User: The target is a DUF4440 domain-containing protein from Gammaproteobacteria.

Target sequence: MESHAVKEIIEAEEKLKTAMLNSDTIAFQDLLSDDLVFINHLGHRTSKQDDIALHSSGLLVIKSIRYHDFQVVPQKNVVLVYVNAEIKGSYNGALANGEFAFSRVWTKCKGNWQVISAHSTVITKTNC

Starting antibody Fv, numbered sequentially along each chain: VH: QVQLQESGPGLVKPSETLSLTCTVSGFIPKNLLIHWVRQAPGKGLEWLGVINTAGLPDYNTPFTSRLTISVDTSKNQFSLKLSSVTAADTAVYYCARETELALDHWGQGTLVTVSS VL: EIVLTQSPDFQSVTPKEKVTITCRASQSVSQALHWYQQKPDQSPKLLIKHIDILESGIPSRFSGSGSGTDFTLTINSLEAEDAATYYCQQSYSKEPTFGQGTKLEIK

Folding the sequences together gives this model.
């Protein structure tokens, strides 16, 4: 059970990453719950439609994503994912690179995994 | 499927710069992550660094002062330069593609010998 | 740096036997632990990703298990073609590392 759910979530996370890289709003329709609440790195609460609009408008363009600290924690009804991402891209035409900590809650709806809750925080380097 | 081929000189003199190219062919995804891994004769695998098609690399910490990894996206070529080489840099050098955090495709490798 | 320690370093094995190779991480690597096979004069080949997910085309006699810091690669009925060096690798941290390798030879 846990191993099967872990495999499915690893695949779903890869699909989500690919969707972000391609601004694939059709894939977002399938991977994001209609009830999604995403709290972004600025503390703003955004919906599934807000996230889709950001990508479809071309304001956010993601050129690369590299994950580290990837952790999958299966629960009875949901799967929790924690991951740090090095992201390269642009916002409104300006270079917007950064490193972010994400938490995502995946739930299974009609046999398909969807993100129902997400949060991101900026990772800043600590100087010695 | 993606295919990887390393190339470069087989012999490099001490203190000079080792320079290698990884040529990528076949289906090439937008977020192509290419790692460099080396293996000294009779020894284990050592990770050197990674780069994506956006051209921003990450390096193994001991190599940060000597290692440069770059990409020419027009040719789908990834380059490795290691400066100030010594005999300890003699190794087979591999490029490998990352998918889902694992290295699922590897080149054949190319032996570089550092010798006077 | 996350250090991966494999055991044993070397094992001489008989065909049809069950072989177990262990990998211990210096800290938790969660699900980001992978196994590679390297035959003499060949490139490494991914066998198992994320602890226990068998890569496409790899025989079912190979399996992986473990969690957190302690991981195992198992070959349930060894075949002669399995003579190789096996490496575990973590990709949890920004700087991936490999175990030192376990060499299997056929008696």
């Amino acid at each position: 059970m846990e191993s099967h759910a872990v495999k499915e979530i690893i695949e779903a996370e890869e699909k989500l990453k690919t969707a972000m890289l391609n601004s694939d709003t059709i894939a977002f329709q399938d991977l994001l719950s209609d009830d999604l609440v995403f709290i972004n790195h600025l503390g703003h609460r955004t919906s599934k439609q807000d996230d889709i609009a950001l990508h479809s408008s071309g304001l956010l363009v993601i050129k690369s994503i590299r994950y580290h600290d990837f952790q999958v924690v299966p629960q009875k009804n949901v799967v929790l994912v924690y991951v740090n991402a090095e992201i390269k891209g642009s916002y409104n035409g300006a270079l917007a690179n950064g490193e972010f900590a994400f938490s995502r809650v995946w739930t299974k709806c009609k046999g398909n995994w969807q993100v129902i809750s997400a949060h991101s925080t900026v990772i800043t380097k600590t100087n010695c | 499927q993606v295919q990887l081929q390393e190339s470069g000189p087989g012999l490099v003199k001490p203190s000079e710069t080792l320079s290698l190219t990884c040529t990528v062919s076949g289906f090439i995804p937008k977020n192509l992550l290419i790692h460099w891994v080396r293996q000294a004769p009779g020894k284990g695998l050592e990770w050197l660094g990674v780069i994506n098609t956006a051209g921003l690399p990450d390096y193994n910490t001991p190599f940060t002062s000597r290692l440069t990894i770059s990409v020419d996206t027009s040719k789908n070529q990834f380059s490795l330069k290691l400066s100030s080489v010594t005999a300890a840099d003699t190794a087979v050098y591999y490029c490998a593609r990352e998918t889902e955090l694992a290295l699922d495709h590897w080149g054949q490798g190319t032996l570089v010998t550092v010798s006077s | 740096e996350i250090v991966l320690t494999q055991s044993p370093d070397f094992q001489s094995v008989t065909p049809k036997e069950k072989v177990t190779i262990t990998c211990r991480a210096s800290q938790s690597v969660s699900q980001a632990l992978h196994w590679y096979q390297q035959k003499p004069d060949q490139s490494p080949k991914l066998l198992i990703k994320h602890i226990d997910i068998l890569e496409s085309g790899i025989p079912s006699r190979f399996s992986g298990s473990g969690s957190g810091t302690d991981f195992t690669l198992t070959i349930n009925s060894l075949e002669a073609e399995d003579a190789a060096t096996y490496y575990c690798q973590q990709s949890y941290s920004k700087e991936p590392t490999f175990g030192q390798g376990t060499k299997l030879e056929i008696k």

All structures and outcomes here come from computation rather than experiment.

The first variant is heavy-chain L56->D, at a leucine resting against target K88. What happens?

Advisor: It is predicted to strengthen binding and becomes the current lead. The aspartate keeps the contact and adds a salt bridge to target K88, which probably outweighs repulsion from nearby target E86.

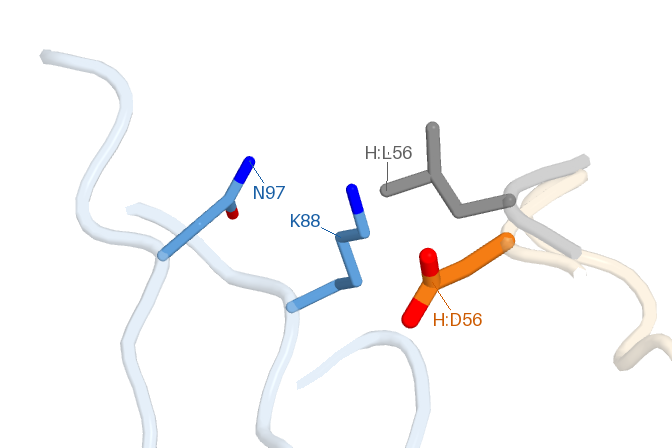
Heavy-chain L56->D, with the old side chain gray, the new one orange, and target K88 and N97 blue. In every panel, a dashed line is a polar contact in that particular model; the discussion ignores those that don't recur across predictions.

User: Heavy-chain L101 lies against target Y67 and F70. What does L101->S do?

Advisor: Predicted affinity falls sharply, so leucine stays. Serine finds no lasting partner, and heavy-chain K30 loses its hydrogen bond to the target L21 backbone. A small polar group likely cannot cover this aromatic patch.

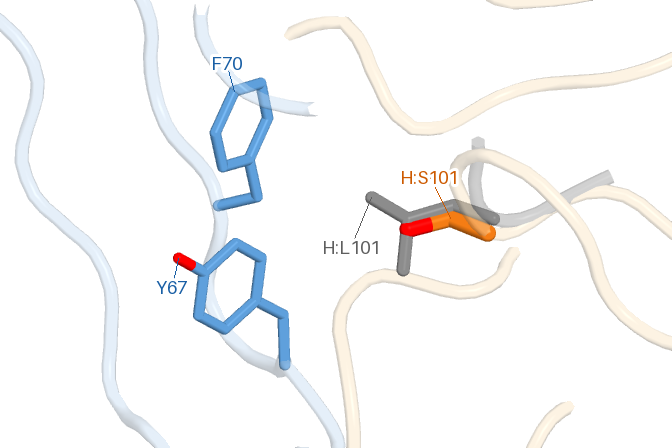
Heavy-chain L101->S beside target Y67 and F70.

User: And heavy-chain A54->S, where alanine touches target K88?

Advisor: Predicted binding is essentially unchanged, and the mutation is not kept. Serine only grazes target K63 and S64, so its hydroxyl seems to add little.

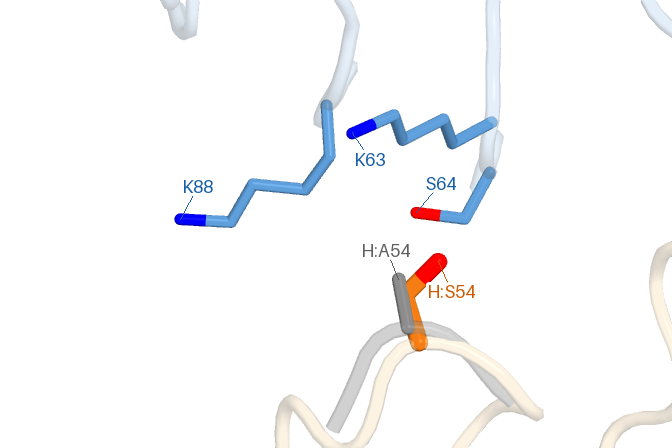
Heavy-chain A54->S with target K63, S64 and K88.

User: Heavy-chain N52 hydrogen-bonds to target S64. How does N52->D fare?

Advisor: It is computed to be favorable and joins the current lead. Aspartate preserves that bond and forms a salt bridge with target R66, plausibly a good charge match. Light-chain Q31 also gains hydrogen bonds to the backbone of target F70 and V72, while heavy-chain N31 loses its bond to target I65, so the benefit may not be purely local.

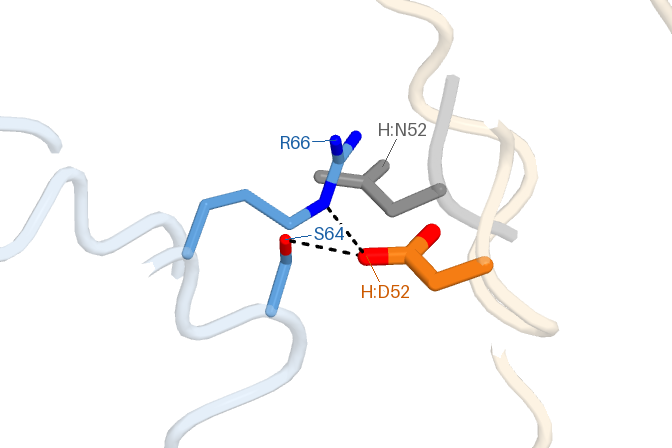
Heavy-chain N52->D with target S64 and R66.

User: What about heavy-chain E98->I? The glutamate only brushes target K17.

Advisor: It is predicted to be severely damaging and is dropped. Isoleucine makes no persistent contact with the target, and light-chain Q31 loses its bonds to the target backbone. The glutamate's own faint contact does not explain so large an effect.

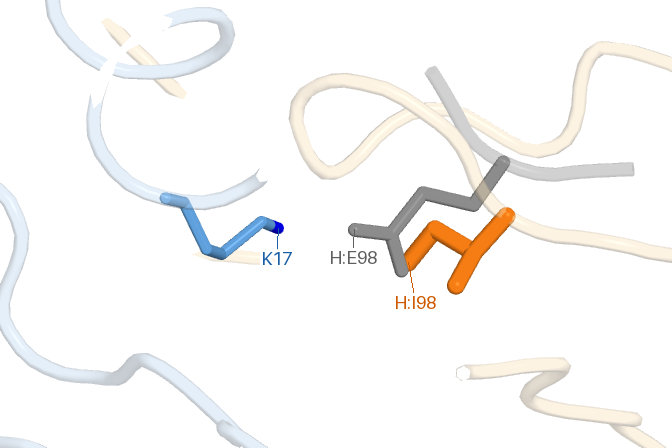
Heavy-chain E98->I near target K17.

User: And heavy-chain E98->V, at the same spot near target K17?

Advisor: This variant greatly underperforms the current lead in silico, so glutamate remains. Valine also fails to engage the target, and the same light-chain bonds vanish. Perhaps the negative charge matters, or both branched hydrophobic residues disturb the heavy-chain CDR3 loop.

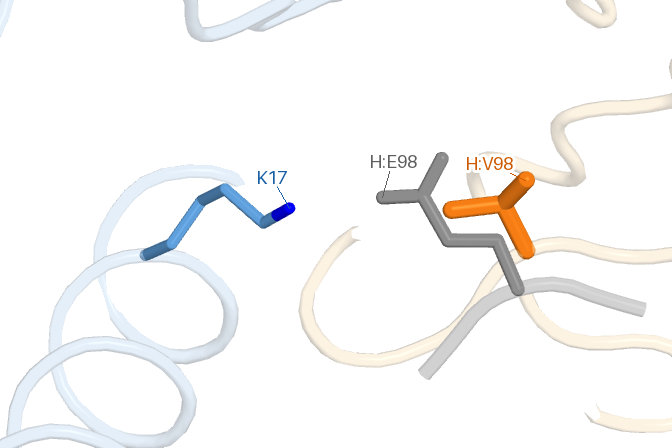
Heavy-chain E98->V near target K17.

User: Heavy-chain D56 now forms salt bridges with target R66 and K88 and hydrogen bonds with target S64 and R66. What follows from D56->P?

Advisor: It is predicted to weaken binding and is set aside. Proline engages only target K88, through packing and a backbone hydrogen bond, and heavy-chain D52 loses its salt bridge. Giving up target S64 and R66 at this position, or stiffening the loop, may be the cost.

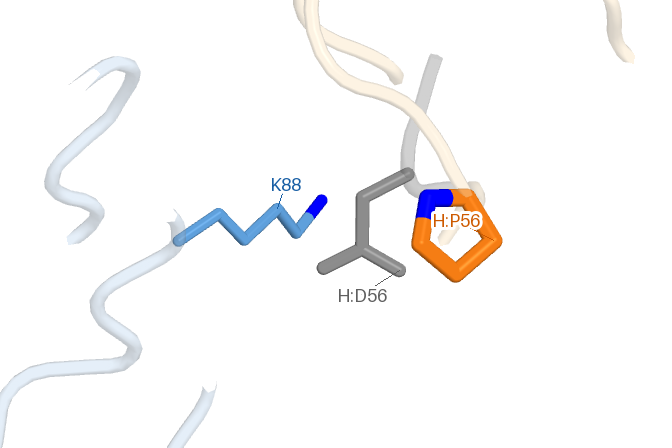
Heavy-chain D56->P beside target K88, with the old binder overlaid on the new pose.

User: Light-chain Y92 touches target D69 and F70, bonding backbone to backbone with D69. What about Y92->N?

Advisor: It is predicted to be tolerated, without gain, so tyrosine stays. The backbone bond survives, and asparagine adds a hydrogen bond to target D69, which may offset the lost aromatic packing.

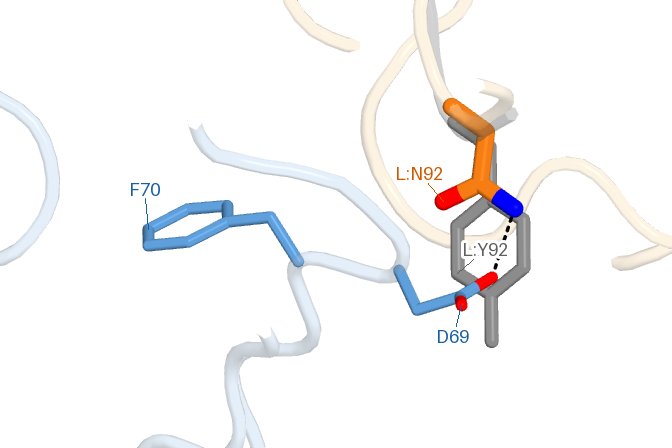
Light-chain Y92->N with target D69 and F70.

User: One variant combines heavy-chain N31->Q and A54->E with light-chain K94->Q. In the current lead, the asparagine touches target L21 and the alanine target K63, while the lysine meets target H68 and pairs with target E86 and E99. What is the result?

Advisor: The combination is computed to be unfavorable, and none of it is kept. Heavy-chain Q31 hydrogen-bonds to target S64 and the I65 backbone, and heavy-chain E54 contacts target K63 and S64. Light-chain Q94 trades the salt bridges for a hydrogen bond to target E86. Lost charge pairing is a plausible cause, but no mutation is isolated.

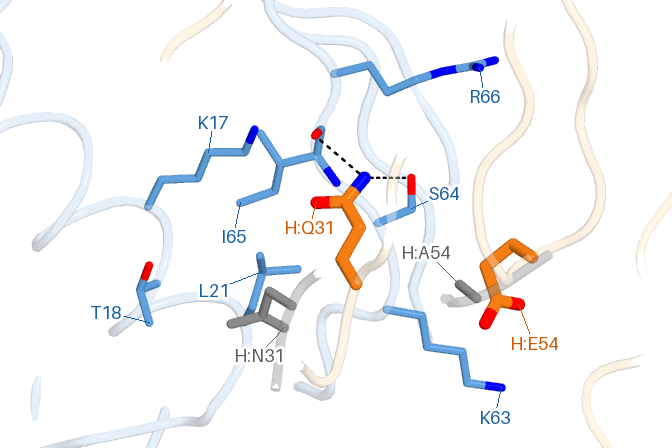
Heavy-chain N31->Q and A54->E among target residues including L21, K63, S64 and I65.

User: Heavy-chain K30 sits against target N22. Does K30->L matter?

Advisor: Predicted affinity holds about level, and the current lead stands. Leucine hardly reaches target N22, suggesting that this contact contributes little.

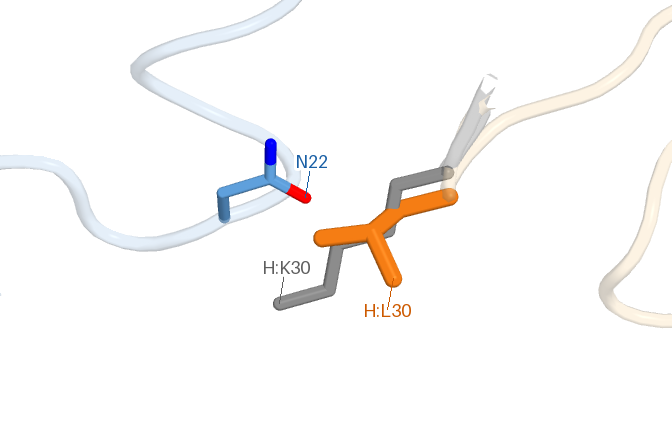
Heavy-chain K30->L near target N22.

User: Next come heavy-chain D52->R, light-chain D52->E and light-chain Y92->F together. The old residues respectively bond with target S64 and R66, skim target S3, and contact target D69 and F70. How does this compare?

Advisor: Predicted affinity falls steeply, and all three are discarded. Arginine forms a salt bridge with target E86 but brings positive charge close to target R66. The glutamate remains peripheral, phenylalanine keeps the backbone bond to target D69, and light-chain Q31 loses its bonds to the target backbone. Repulsion is the likeliest explanation, though the mutations cannot be separated.

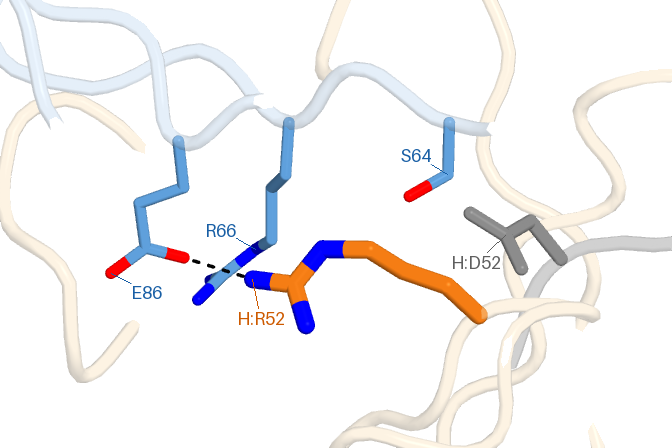
Heavy-chain D52->R with target S64, R66 and E86.

User: Light-chain Q31 hydrogen-bonds to the backbone of target F70 and V72. What does Q31->E do?

Advisor: It is predicted to weaken binding, so glutamine is retained. Glutamate loses those bonds and has only glancing contact with target V6 and V72. Unlike an amide, a carboxylate cannot donate hydrogen bonds to backbone carbonyls, which probably explains the loss.

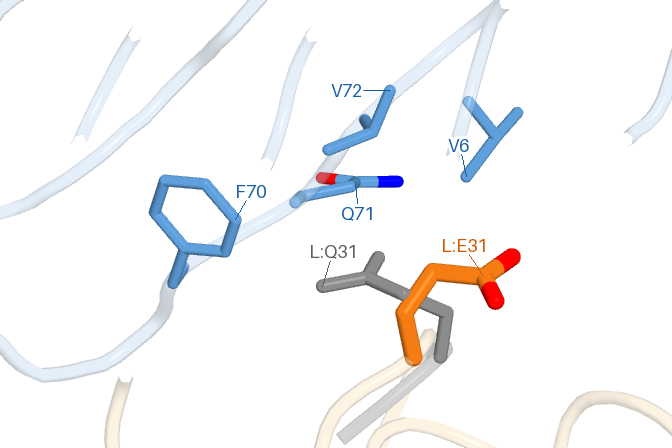
Light-chain Q31->E with target V6, F70, Q71 and V72.

User: What about heavy-chain N31->G, D56->L and P57->K together? The asparagine touches target L21, the aspartate bonds with target S64, R66 and K88, and the proline just brushes target R66.

Advisor: This variant outperforms the current lead in silico and replaces it. Leucine spreads across target S64, R66, E86 and K88, glycine scarcely meets the target, and lysine has no stable partner there. Heavy-chain V50 regains contact with target R66, while heavy-chain D52 loses its salt bridge.

Since aspartate earlier beat leucine at heavy-chain position 56, the preference seems to depend on context. With heavy-chain D52 present, leucine may ease the crowding of negative charges near target E86, but either accompanying mutation could also be responsible.

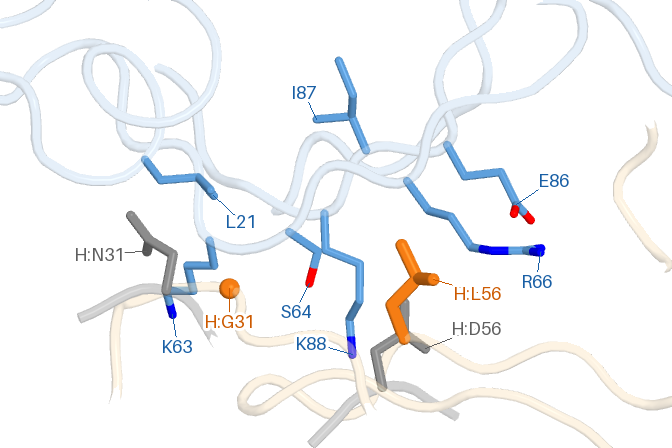
Heavy-chain D56->L and N31->G among target residues including L21, S64, R66, E86 and K88.

User: Heavy-chain G55 makes marginal contact with target K88. And G55->Q?

Advisor: It is computed to be neutral and is not adopted. A backbone hydrogen bond to target K88 appears, but apparently brings no net benefit.

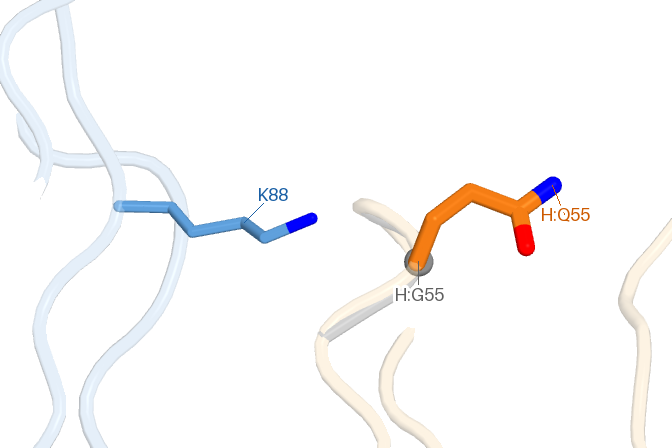
Heavy-chain G55->Q beside target K88.

User: Which design is best overall, and what does this target want from a binder?

Advisor: The best carries heavy-chain N31->G, N52->D and P57->K, with the original leucine at heavy-chain position 56. It far outperforms the start in silico, and its interface is confidently predicted.

Final sequence: VH: QVQLQESGPGLVKPSETLSLTCTVSGFIPKGLLIHWVRQAPGKGLEWLGVIDTAGLKDYNTPFTSRLTISVDTSKNQFSLKLSSVTAADTAVYYCARETELALDHWGQGTLVTVSS VL: EIVLTQSPDFQSVTPKEKVTITCRASQSVSQALHWYQQKPDQSPKLLIKHIDILESGIPSRFSGSGSGTDFTLTINSLEAEDAATYYCQQSYSKEPTFGQGTKLEIK

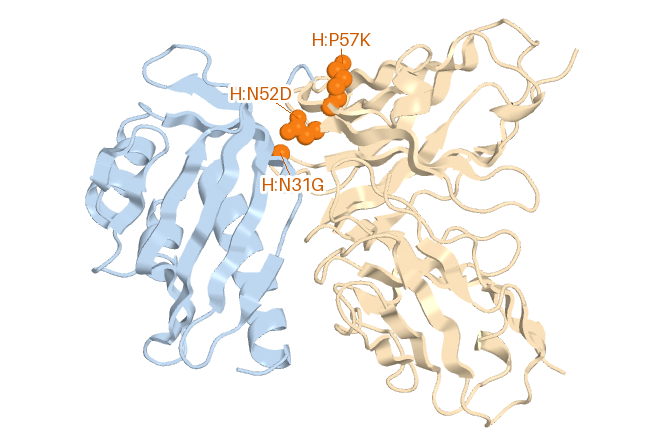
The final complex, with the target pale blue, the binder pale orange, and side chains that differ from the start as orange spheres.

The predictions favor a hydrophobic heavy-chain L101 against target Y67 and F70, glutamate at heavy-chain position 98, and an amide at light-chain position 31 for the backbone of target F70 and V72. Along the target strands bearing S64, R66 and K88, they favor aspartate at heavy-chain position 52 and a residue at 56 that spans this surface, with leucine or aspartate depending on its neighbors. Positive light-chain K94 appears to suit target E86 and E99, though it is never changed alone.

They disfavor serine at heavy-chain 101, isoleucine or valine at heavy-chain 98, proline at heavy-chain 56, glutamate at light-chain 31, and probably positive charge at heavy-chain 52. Heavy-chain positions 30, 54 and 55 and light-chain position 92 look more forgiving, accepting the single mutations tried with little predicted change.